Client: My target is a cyclophilin TM1367-like domain-containing protein from Candidatus Verstraetearchaeota, and my binder is a nanobody.

Target sequence: MPSSKESEIPILIEFESAKAEGVLSRILSPRTVESIVGALPFTSRTFLWKEEIYFETPVSAGPEKPRSTVTPGTLAYWPPSRAFCVFFGDSQPYSPVNVVGKLVSPLEAVRRVKRGEWVTVRMKC

Starting nanobody sequence: QLQLVESGGGLVQAGGSMRLSCAASRNINNYIMGWHRQAPGKQRELVAKIGGGVIIYADSVKGRFTISRDNTKNTVYLQMNSLKVEDTAVYYCAALSVLNREEYWGQGTQVTVSS

Computed backbone of the complex, before any changes:
């Protein structure tokens, strides 16, 4: 049986207005990614802040290899509000984040996402 | 609505010290609090942040400035030591809600460092 503990885990991020694919990477933030994978699937409500979509997760994690700068397409976890973050432009996190992966889909796929959408994150099987 | 009121600014000699205070109109536990400054003709820049389990300083003030907070008084402080003429600016208190990321700003307090 293939192990679910591969270093990269394909995911789907399904908004009401858009569907995006991403990859979580255990190498980036192993403890945070393990916690996120263990909580999949989960559903939440989107917020927007600058060029960042974020939404609360059921995951509680502290800082792990925290980064103050990110690139477009970064997926991250923001400990202060237990948030999953999708960066889709040049905006930087307000305070350090745990980087957990990257979008596979083009950034344009998420630009139309609005505040208050339902979002589901799930493993891509 | 969160209201922020700065105090403690004024005129100080280079090498001197000054303490700024920022009083918040309500509990600040769910906010990342910070100080920013804007010198004449320059863009506003971050000085320090506190909250969410971290403290961050701009490189230009590390070792000289200290941010702290007193949650019982809903107050944030900026202790400024070894002041330089380059520290002359209007200093603004800022807050960001960790719940919804709304930002709030004070009206600022002037700090003038004379040589």
């Amino acid at each position: 049986m293939p192990s679910s503990k591969e270093s990269e885990i394909p995911i789907l991020i399904e908004f009401e207005s858009a569907k995006a694919e991403g990859v979580l990477s255990r190498i980036l933030s192993p403890r945070t990614v393990e916690s996120i994978v263990g909580a999949l699937p989960f559903t939440s409500r989107t917020f927007l802040w600058k060029e960042e979509i974020y939404f609360e997760t059921p995951v509680s994690a502290g800082p792990e290899k925290p980064r103050s700068t990110v690139t477009p397409g970064t997926l991250a976890y923001w400990p202060p509000s237990r948030a999953f973050c999708v960066f889709f432009g040049d905006s930087q996190p307000y305070s350090p984040v745990n980087v957990v992966g990257k979008l596979v889909s083009p950034l344009e796929a998420v630009r139309r996402v609005k505040r208050g959408e339902w979002v589901t994150v799930r493993m891509k099987c | 609505q969160l209201q922020l009121v700065e105090s403690g600014g004024g005129l100080v000699q280079a090498g001197g010290s000054m303490r700024l205070s920022c009083a918040a109109s309500r509990n600040i536990n769910n906010y990342i609090m910070g100080w920013h400054r804007q010198a004449p003709g320059k863009q506003r820049e971050l000085v320090a942040k506190i909250g969410g389990g971290v403290i961050i300083y701009a490189d230009s003030v590390k070792g000289r400035f200290t941010i702290s907070r007193d949650n019982t008084k809903n107050t944030v402080y900026l202790q400024m030591n070894s002041l330089k003429v380059e520290d002359t600016a209007v200093y603004y208190c800022a807050a960001l809600s960790v719940l919804n990321r709304e930002e709030y700003w004070g009206q600022g307090t002037q700090v003038t460092v004379s040589s």

What is the site like?

Consultant: It is rich in rings. The target's strands carry Phe47, Trp49, Tyr54 and Trp78, along with the acidic Glu52 and Glu56, while its loops contribute Tyr94, Ser81 and several prolines. All structures and binding effects here are computed, and only experiments could confirm them.

Client: How does the starting nanobody sit there?

Consultant: It uses all three binding loops, the CDRs. Numbering runs sequentially along each chain, without an antibody scheme. In CDR1, Ile32 rests against the target's Trp78 and Tyr94. In CDR2, Lys49 meets target Tyr94 and Ile56 meets target Pro96. CDR3 reaches the aromatic residues through Leu96, Val98, Asn100 and Arg101. Each design is built on the best so far, which I call the template, and compared with it.

Client: In which direction does Asn100Asp push binding?

Consultant: Nowhere much; predicted binding stays put, and so does the template. The backbone of the binder's Asn100 hydrogen-bonds to target Tyr54, whereas aspartate only grazes the target's Phe47, Tyr54 and Arg115. Losing that bond while adding a negative charge apparently has little net effect.

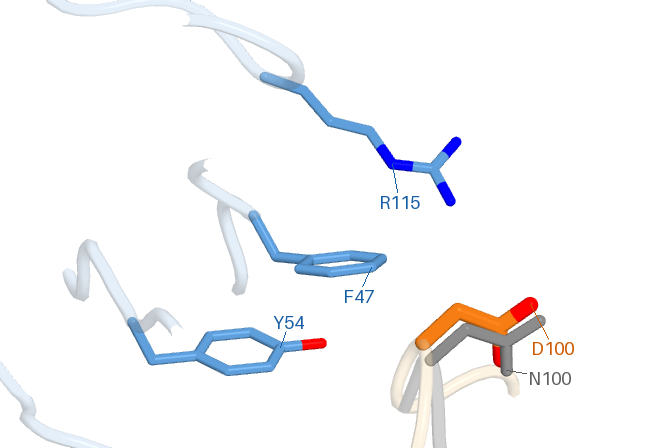
Asn100Asp is shown with the old side chain in gray, the new one in orange, and target Phe47, Tyr54 and Arg115 in blue. Only one of the repeated predictions is pictured each time, with dashes for its possible hydrogen bonds; some don't hold up in repeat predictions, and the text doesn't count them.

Client: Is the Arg101Lys design predicted to strengthen or weaken binding?

Consultant: It is predicted to weaken it, so arginine stays. Arg101 lies against the target's Trp49, Tyr54 and Trp78 and forms a salt bridge with its Glu52. Lysine keeps all these partners, so the contacts alone don't explain the loss. Arginine's flat guanidinium group may suit aromatic surroundings better than lysine's compact amine.

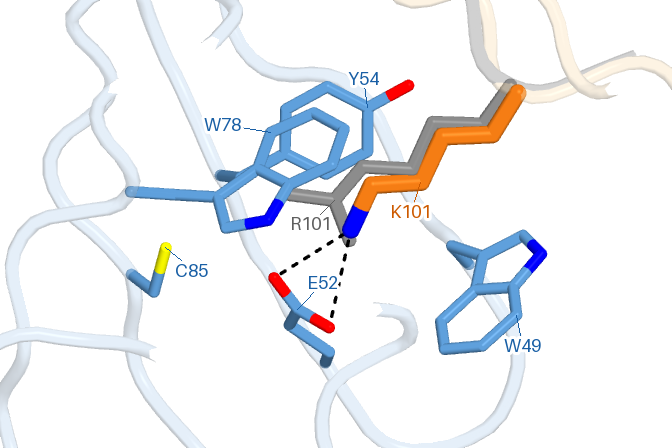
Arg101Lys is shown among target Trp49, Glu52, Tyr54 and Trp78.

Client: In the model, does Val98Leu tighten or loosen the complex?

Consultant: It loosens the modelled complex. Both side chains rest on target Trp78 and Pro80, and the binder's Leu96 even gains contact with that tryptophan. No lost contact accounts for the result, though short, beta-branched valine may fit this spot more comfortably. The template keeps it.

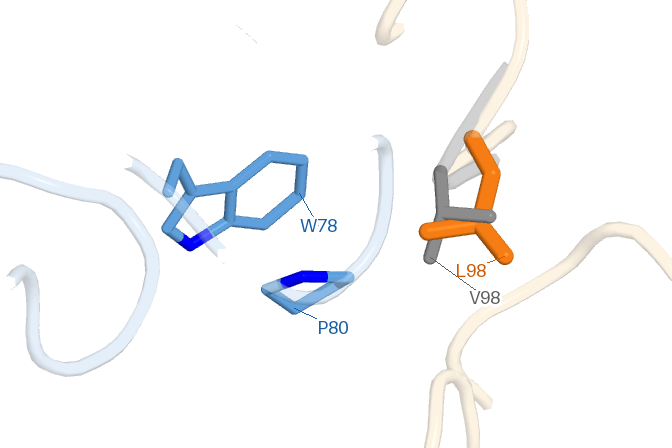
Val98Leu appears beside target Trp78 and Pro80.

Client: Is it true that Arg101Gln would leave binding unaffected?

Consultant: No, predicted binding drops sharply, and the substitution is set aside. The model cannot place this design reliably, so its contacts are unknown. Neutral glutamine cannot reproduce arginine's salt bridge to target Glu52, and being shorter, it probably covers less of the neighboring rings.

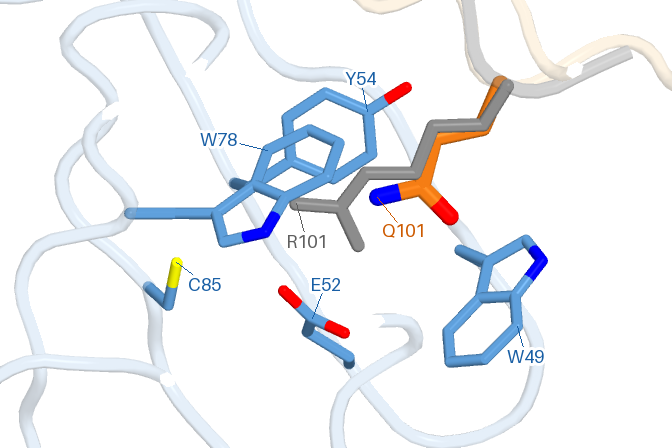
Arg101Gln is drawn with target Trp49, Glu52, Tyr54 and Trp78.

Client: Which way does Arg101Ser move binding?

Consultant: Steeply downward in the prediction, again with no dependable bound arrangement. Serine has neither the charge to pair with target Glu52 nor arginine's reach across the aromatic side chains, which plausibly explains the loss. Arg101 remains.

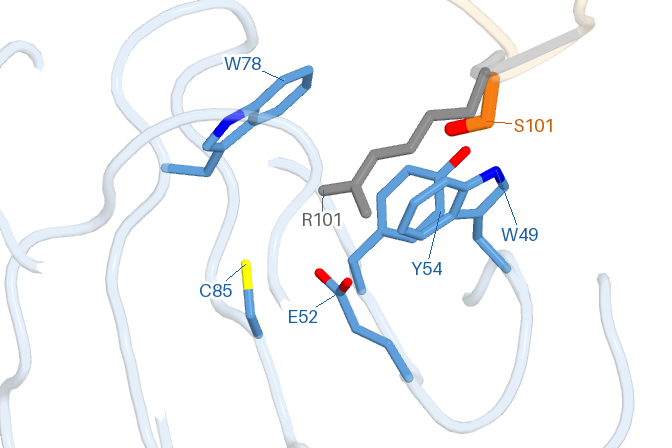
Arg101Ser is laid onto the template's pose, near target Trp49, Glu52, Tyr54 and Trp78.

Client: Should I expect Leu99Asn to strengthen or weaken binding?

Consultant: Neither; predicted binding stays about the same, and the template is unchanged. Leu99, in CDR3, only brushes target Phe47 and Tyr54, and asparagine makes no consistent contact. There seems to be little hydrophobic packing to lose here in this template.

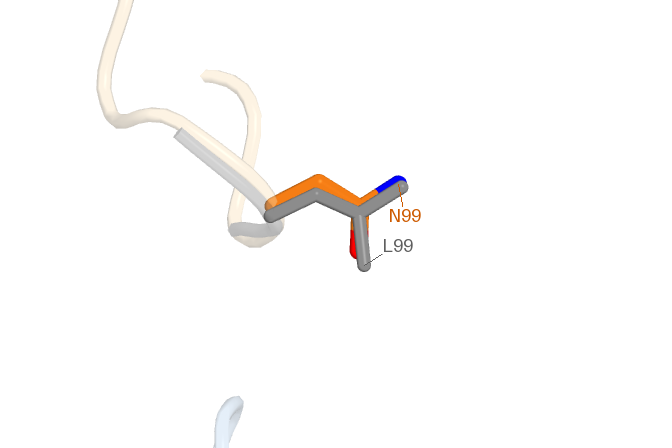
Leu99Asn is shown with no target residue close enough to draw.

Client: Does Lys49Glu tighten or loosen the modelled complex?

Consultant: It loosens it greatly in the model, so lysine stays. The binder's Lys49 leans on target Tyr94 and hydrogen-bonds to its backbone, while the glutamate design has no trustworthy placement. Glutamate is shorter, reverses the charge and cannot normally donate a hydrogen bond from its side chain; any of these could matter.

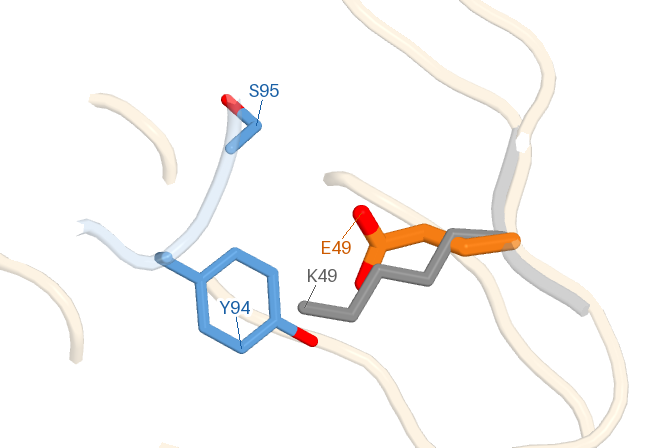
Lys49Glu is laid onto the template's pose, beside target Tyr94 and Ser95.

Client: Would Ile56Thr leave binding unaffected?

Consultant: Yes, essentially unaffected in the prediction, and it is not adopted. Ile56 sits against target Pro96, whereas the smaller, more polar threonine only skims that proline and target Ser68. Meanwhile its CDR2 neighbor Val54 settles against the target's Pro63 and Pro96, which may compensate.

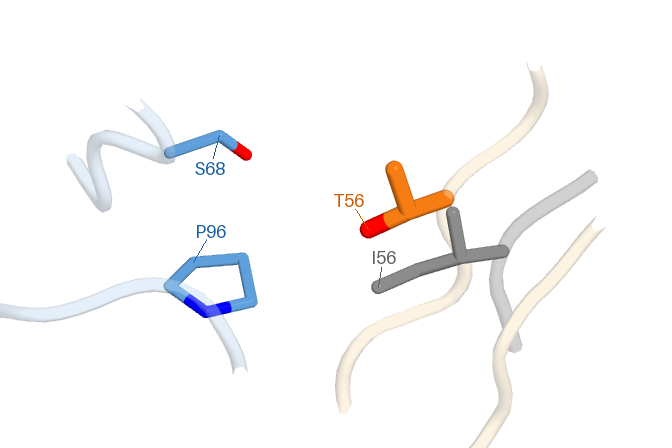
Ile56Thr appears with target Ser68 and Pro96.

Client: In which direction does Val98Trp push binding?

Consultant: Far downward, by the computation. Valine nestles against target Trp78 and Pro80, but with tryptophan no reliable complex emerges. The likely reading is that a large double ring has no room there, in keeping with the milder loss for leucine. Valine is retained.

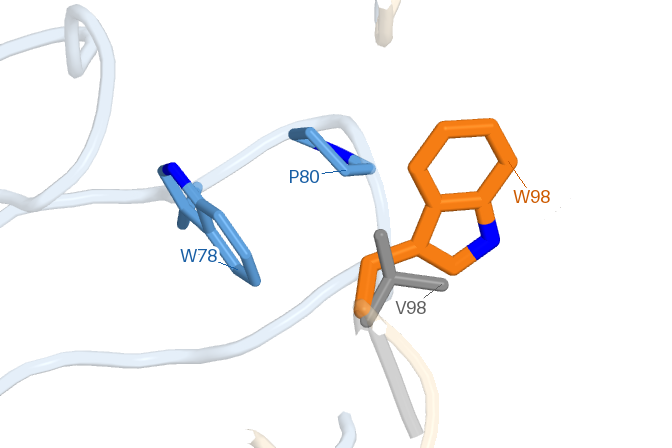
Val98Trp is drawn next to target Trp78 and Pro80.

Client: Is the Leu99Ser design predicted to bind more strongly or more weakly?

Consultant: Neither; it is predicted to bind about as well, so the template stands. Serine gives up leucine's faint contact with target Phe47 and Tyr54 and finds no lasting replacement. Like asparagine, it suggests that this side chain contributes little as the loop currently lies.

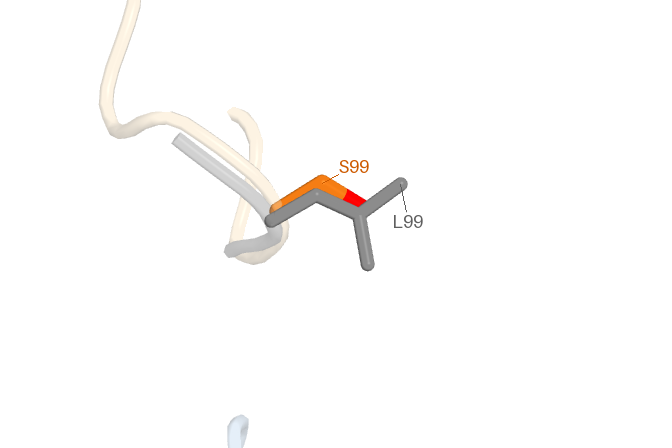
Leu99Ser is shown without target residues, none being near enough to draw.

Client: In the model, does Leu96Tyr make the complex tighter or looser?

Consultant: The modelled complex is much looser, and leucine stays. Leu96, in CDR3, touches target Trp49 and Tyr94; tyrosine keeps both and also reaches target Trp78. Those contacts don't explain the drop. The rigid ring may crowd the site, or its hydroxyl may be awkward to bury. Touching more residues need not mean fitting better.

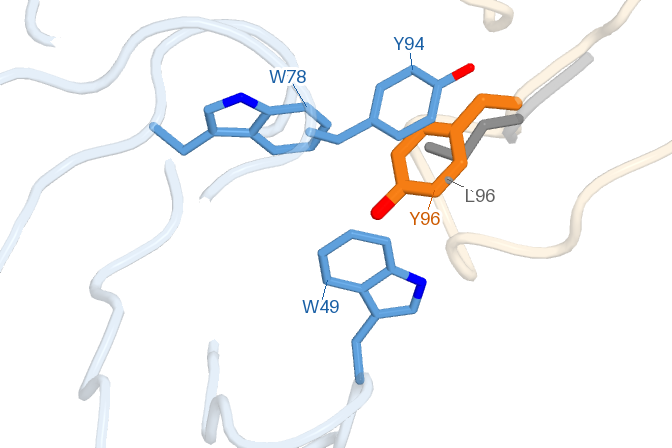
Leu96Tyr is shown among target Trp49, Trp78 and Tyr94.

Client: Is it true that Leu96Ile would make no difference to binding?

Consultant: No, binding is expected to drop, so the template keeps leucine. Isoleucine meets the same target residues, Trp49 and Tyr94, leaving the cause unclear. Since the two side chains are isomers, I infer that shape matters: branching nearer the backbone may fit less well against these rings.

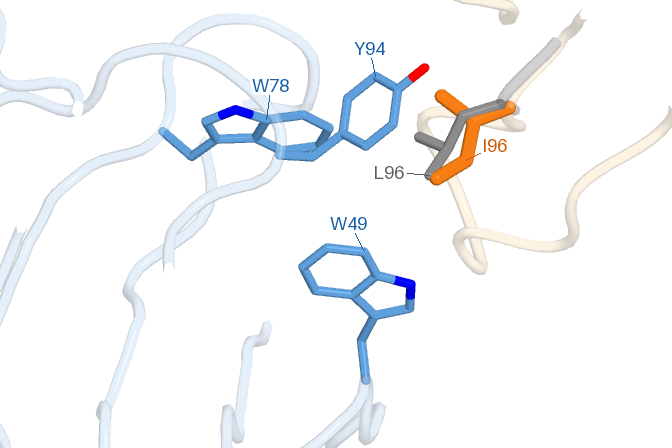
Leu96Ile appears with target Trp49, Trp78 and Tyr94.

Client: Where does Arg101Leu send binding?

Consultant: Sharply downward in the prediction, and the substitution is dropped. The design cannot be positioned with any certainty. Leucine could in principle lie against aromatic rings, but it cannot pair with target Glu52 as arginine does. Hydrophobicity alone appears insufficient here.

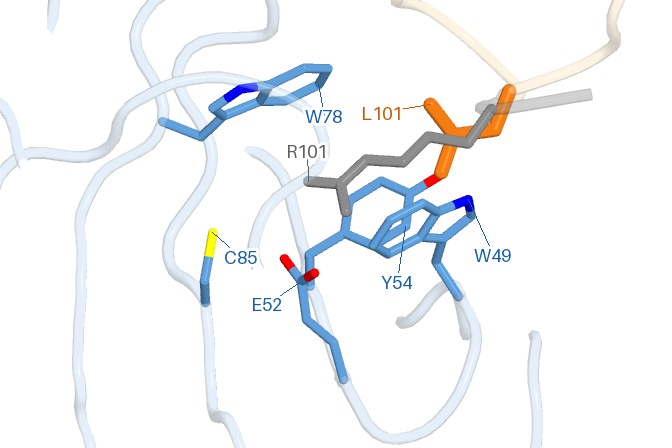
Arg101Leu is drawn among target Trp49, Glu52, Tyr54 and Trp78.

Client: Is Asn100Glu predicted to strengthen or weaken binding?

Consultant: It is predicted to strengthen it, and this design becomes the template. Glu100 itself only grazes target Phe47 and Tyr54. However, the backbone hydrogen bond to Tyr54 passes from binder position 100 to Leu99, and the binder's Val54 gains contact with target Pro63 and Pro96. The benefit may therefore be indirect, through a shift in how the nanobody sits. Aspartate brings no such gain, so negative charge alone is an unlikely explanation.

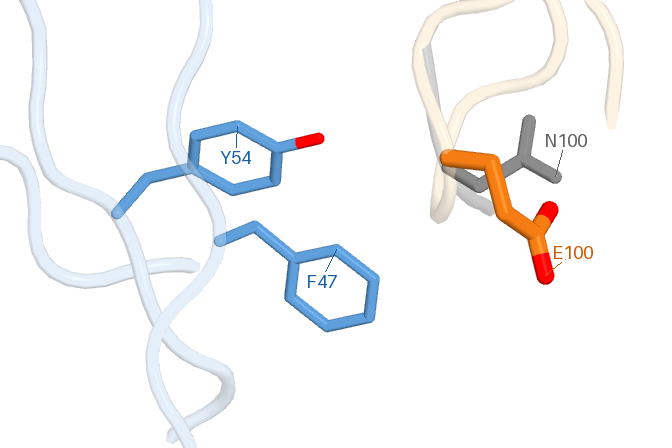
Asn100Glu is shown beside target Phe47 and Tyr54.

Client: On that template, does Leu99Trp tighten or loosen the complex?

Consultant: It loosens the computed complex and is not kept. With Glu100 present, the binder's Leu99 lies against target Phe47 and Glu56. Tryptophan preserves the backbone bond to target Tyr54 and the Glu56 contact, but exchanges Phe47 for target Ser81. That exchange need not be the cause; the bulky indole may simply be hard to accommodate.

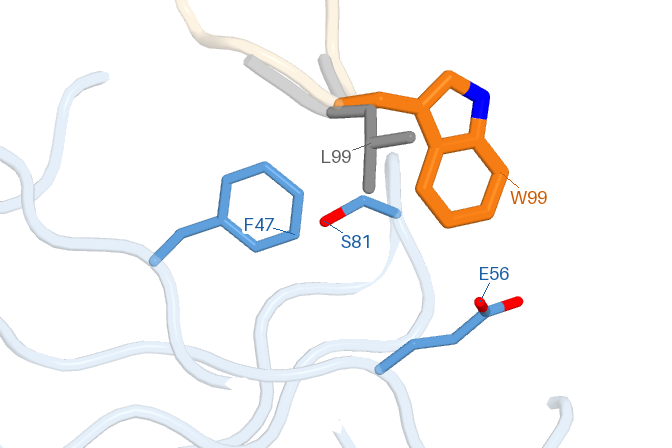
Leu99Trp appears with target Phe47, Glu56 and Ser81.

Client: Would binding be unaffected by Leu99Phe?

Consultant: No, predicted binding rises, and Phe99 joins Glu100 in the template. Phenylalanine keeps the backbone bond to target Tyr54 and rests on the target's Glu56 and Ser81, giving up leucine's contact with Phe47. Tryptophan has the same partners, so these don't explain the opposite results. Here, though, the binder's Val98 also gains a backbone hydrogen bond to target Ser81, suggesting that the smaller ring lets the loop settle more snugly.

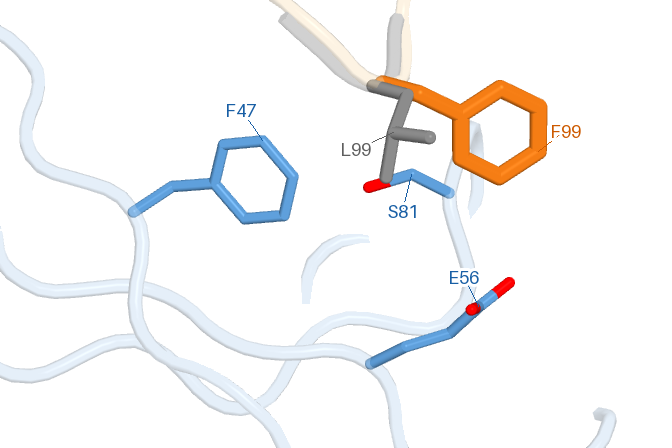
Leu99Phe is drawn with target Phe47, Glu56 and Ser81.

Client: In which direction does Val98Tyr push binding?

Consultant: Strongly downward in the model, so valine stays. Val98 now fits against target Trp78, Pro80 and Ser81, with its backbone bonded to that serine. The tyrosine design yields no credible placement. As with leucine and tryptophan at this position, limited room is a reasonable inference.

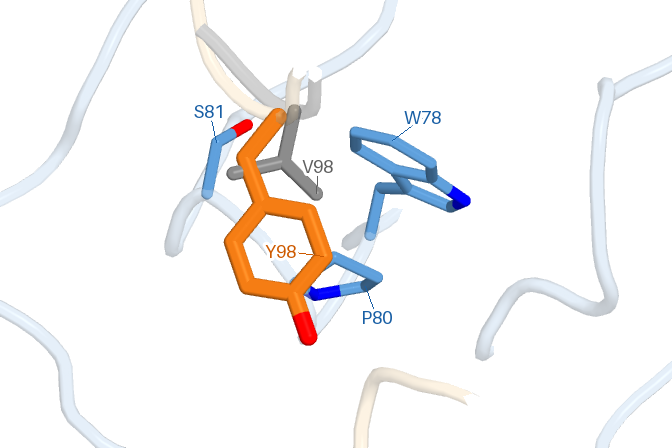
Val98Tyr is shown near target Trp78, Pro80 and Ser81.

Client: Which design comes out best overall?

Consultant: The one carrying Asn100Glu and Leu99Phe. It is predicted to bind better than the starting nanobody, and its interface is modelled with confidence.

Final sequence: QLQLVESGGGLVQAGGSMRLSCAASRNINNYIMGWHRQAPGKQRELVAKIGGGVIIYADSVKGRFTISRDNTKNTVYLQMNSLKVEDTAVYYCAALSVFEREEYWGQGTQVTVSS

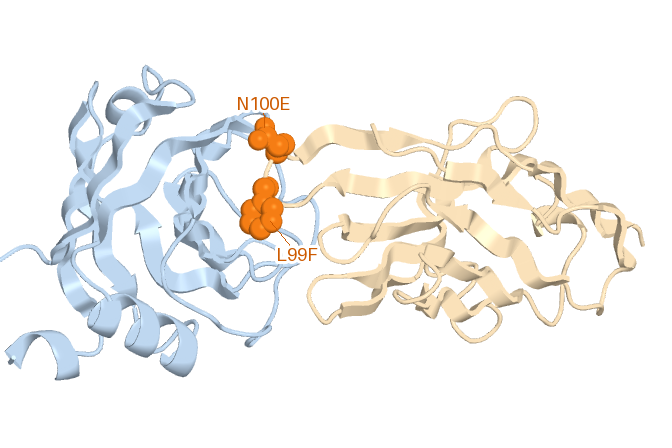
The whole final complex is shown with the target in pale blue, the binder in pale orange, and the Leu99Phe and Asn100Glu side chains as orange spheres.

Client: What does this target want from a binder, then?

Consultant: The predictions favor a CDR3 closely fitted to the target's aromatic surface. At binder position 101 they favor arginine, which combines contact with target Trp49, Tyr54 and Trp78 and a salt bridge to Glu52. They also favor a small valine at 98 against target Trp78 and Pro80, leucine at 96 against target Tyr94, and lysine at 49 bonding to that tyrosine's backbone.

The predicted gains come from glutamate at binder position 100 and then phenylalanine at 99, with backbone hydrogen bonds from that loop to target Tyr54 and Ser81. Phenylalanine's benefit is seen only with Glu100 already present, so its effect alone is unknown. The binder's Ile32, Val54 and Ile56 add hydrophobic contact; position 56 tolerates threonine, and the other two are untested.

The predictions argue against replacing Arg101, especially with a neutral residue, and against glutamate at 49, larger side chains at 98, tyrosine or isoleucine at 96, and tryptophan at 99. Although the site is aromatic, they reward an added ring only where its size and position appear to fit.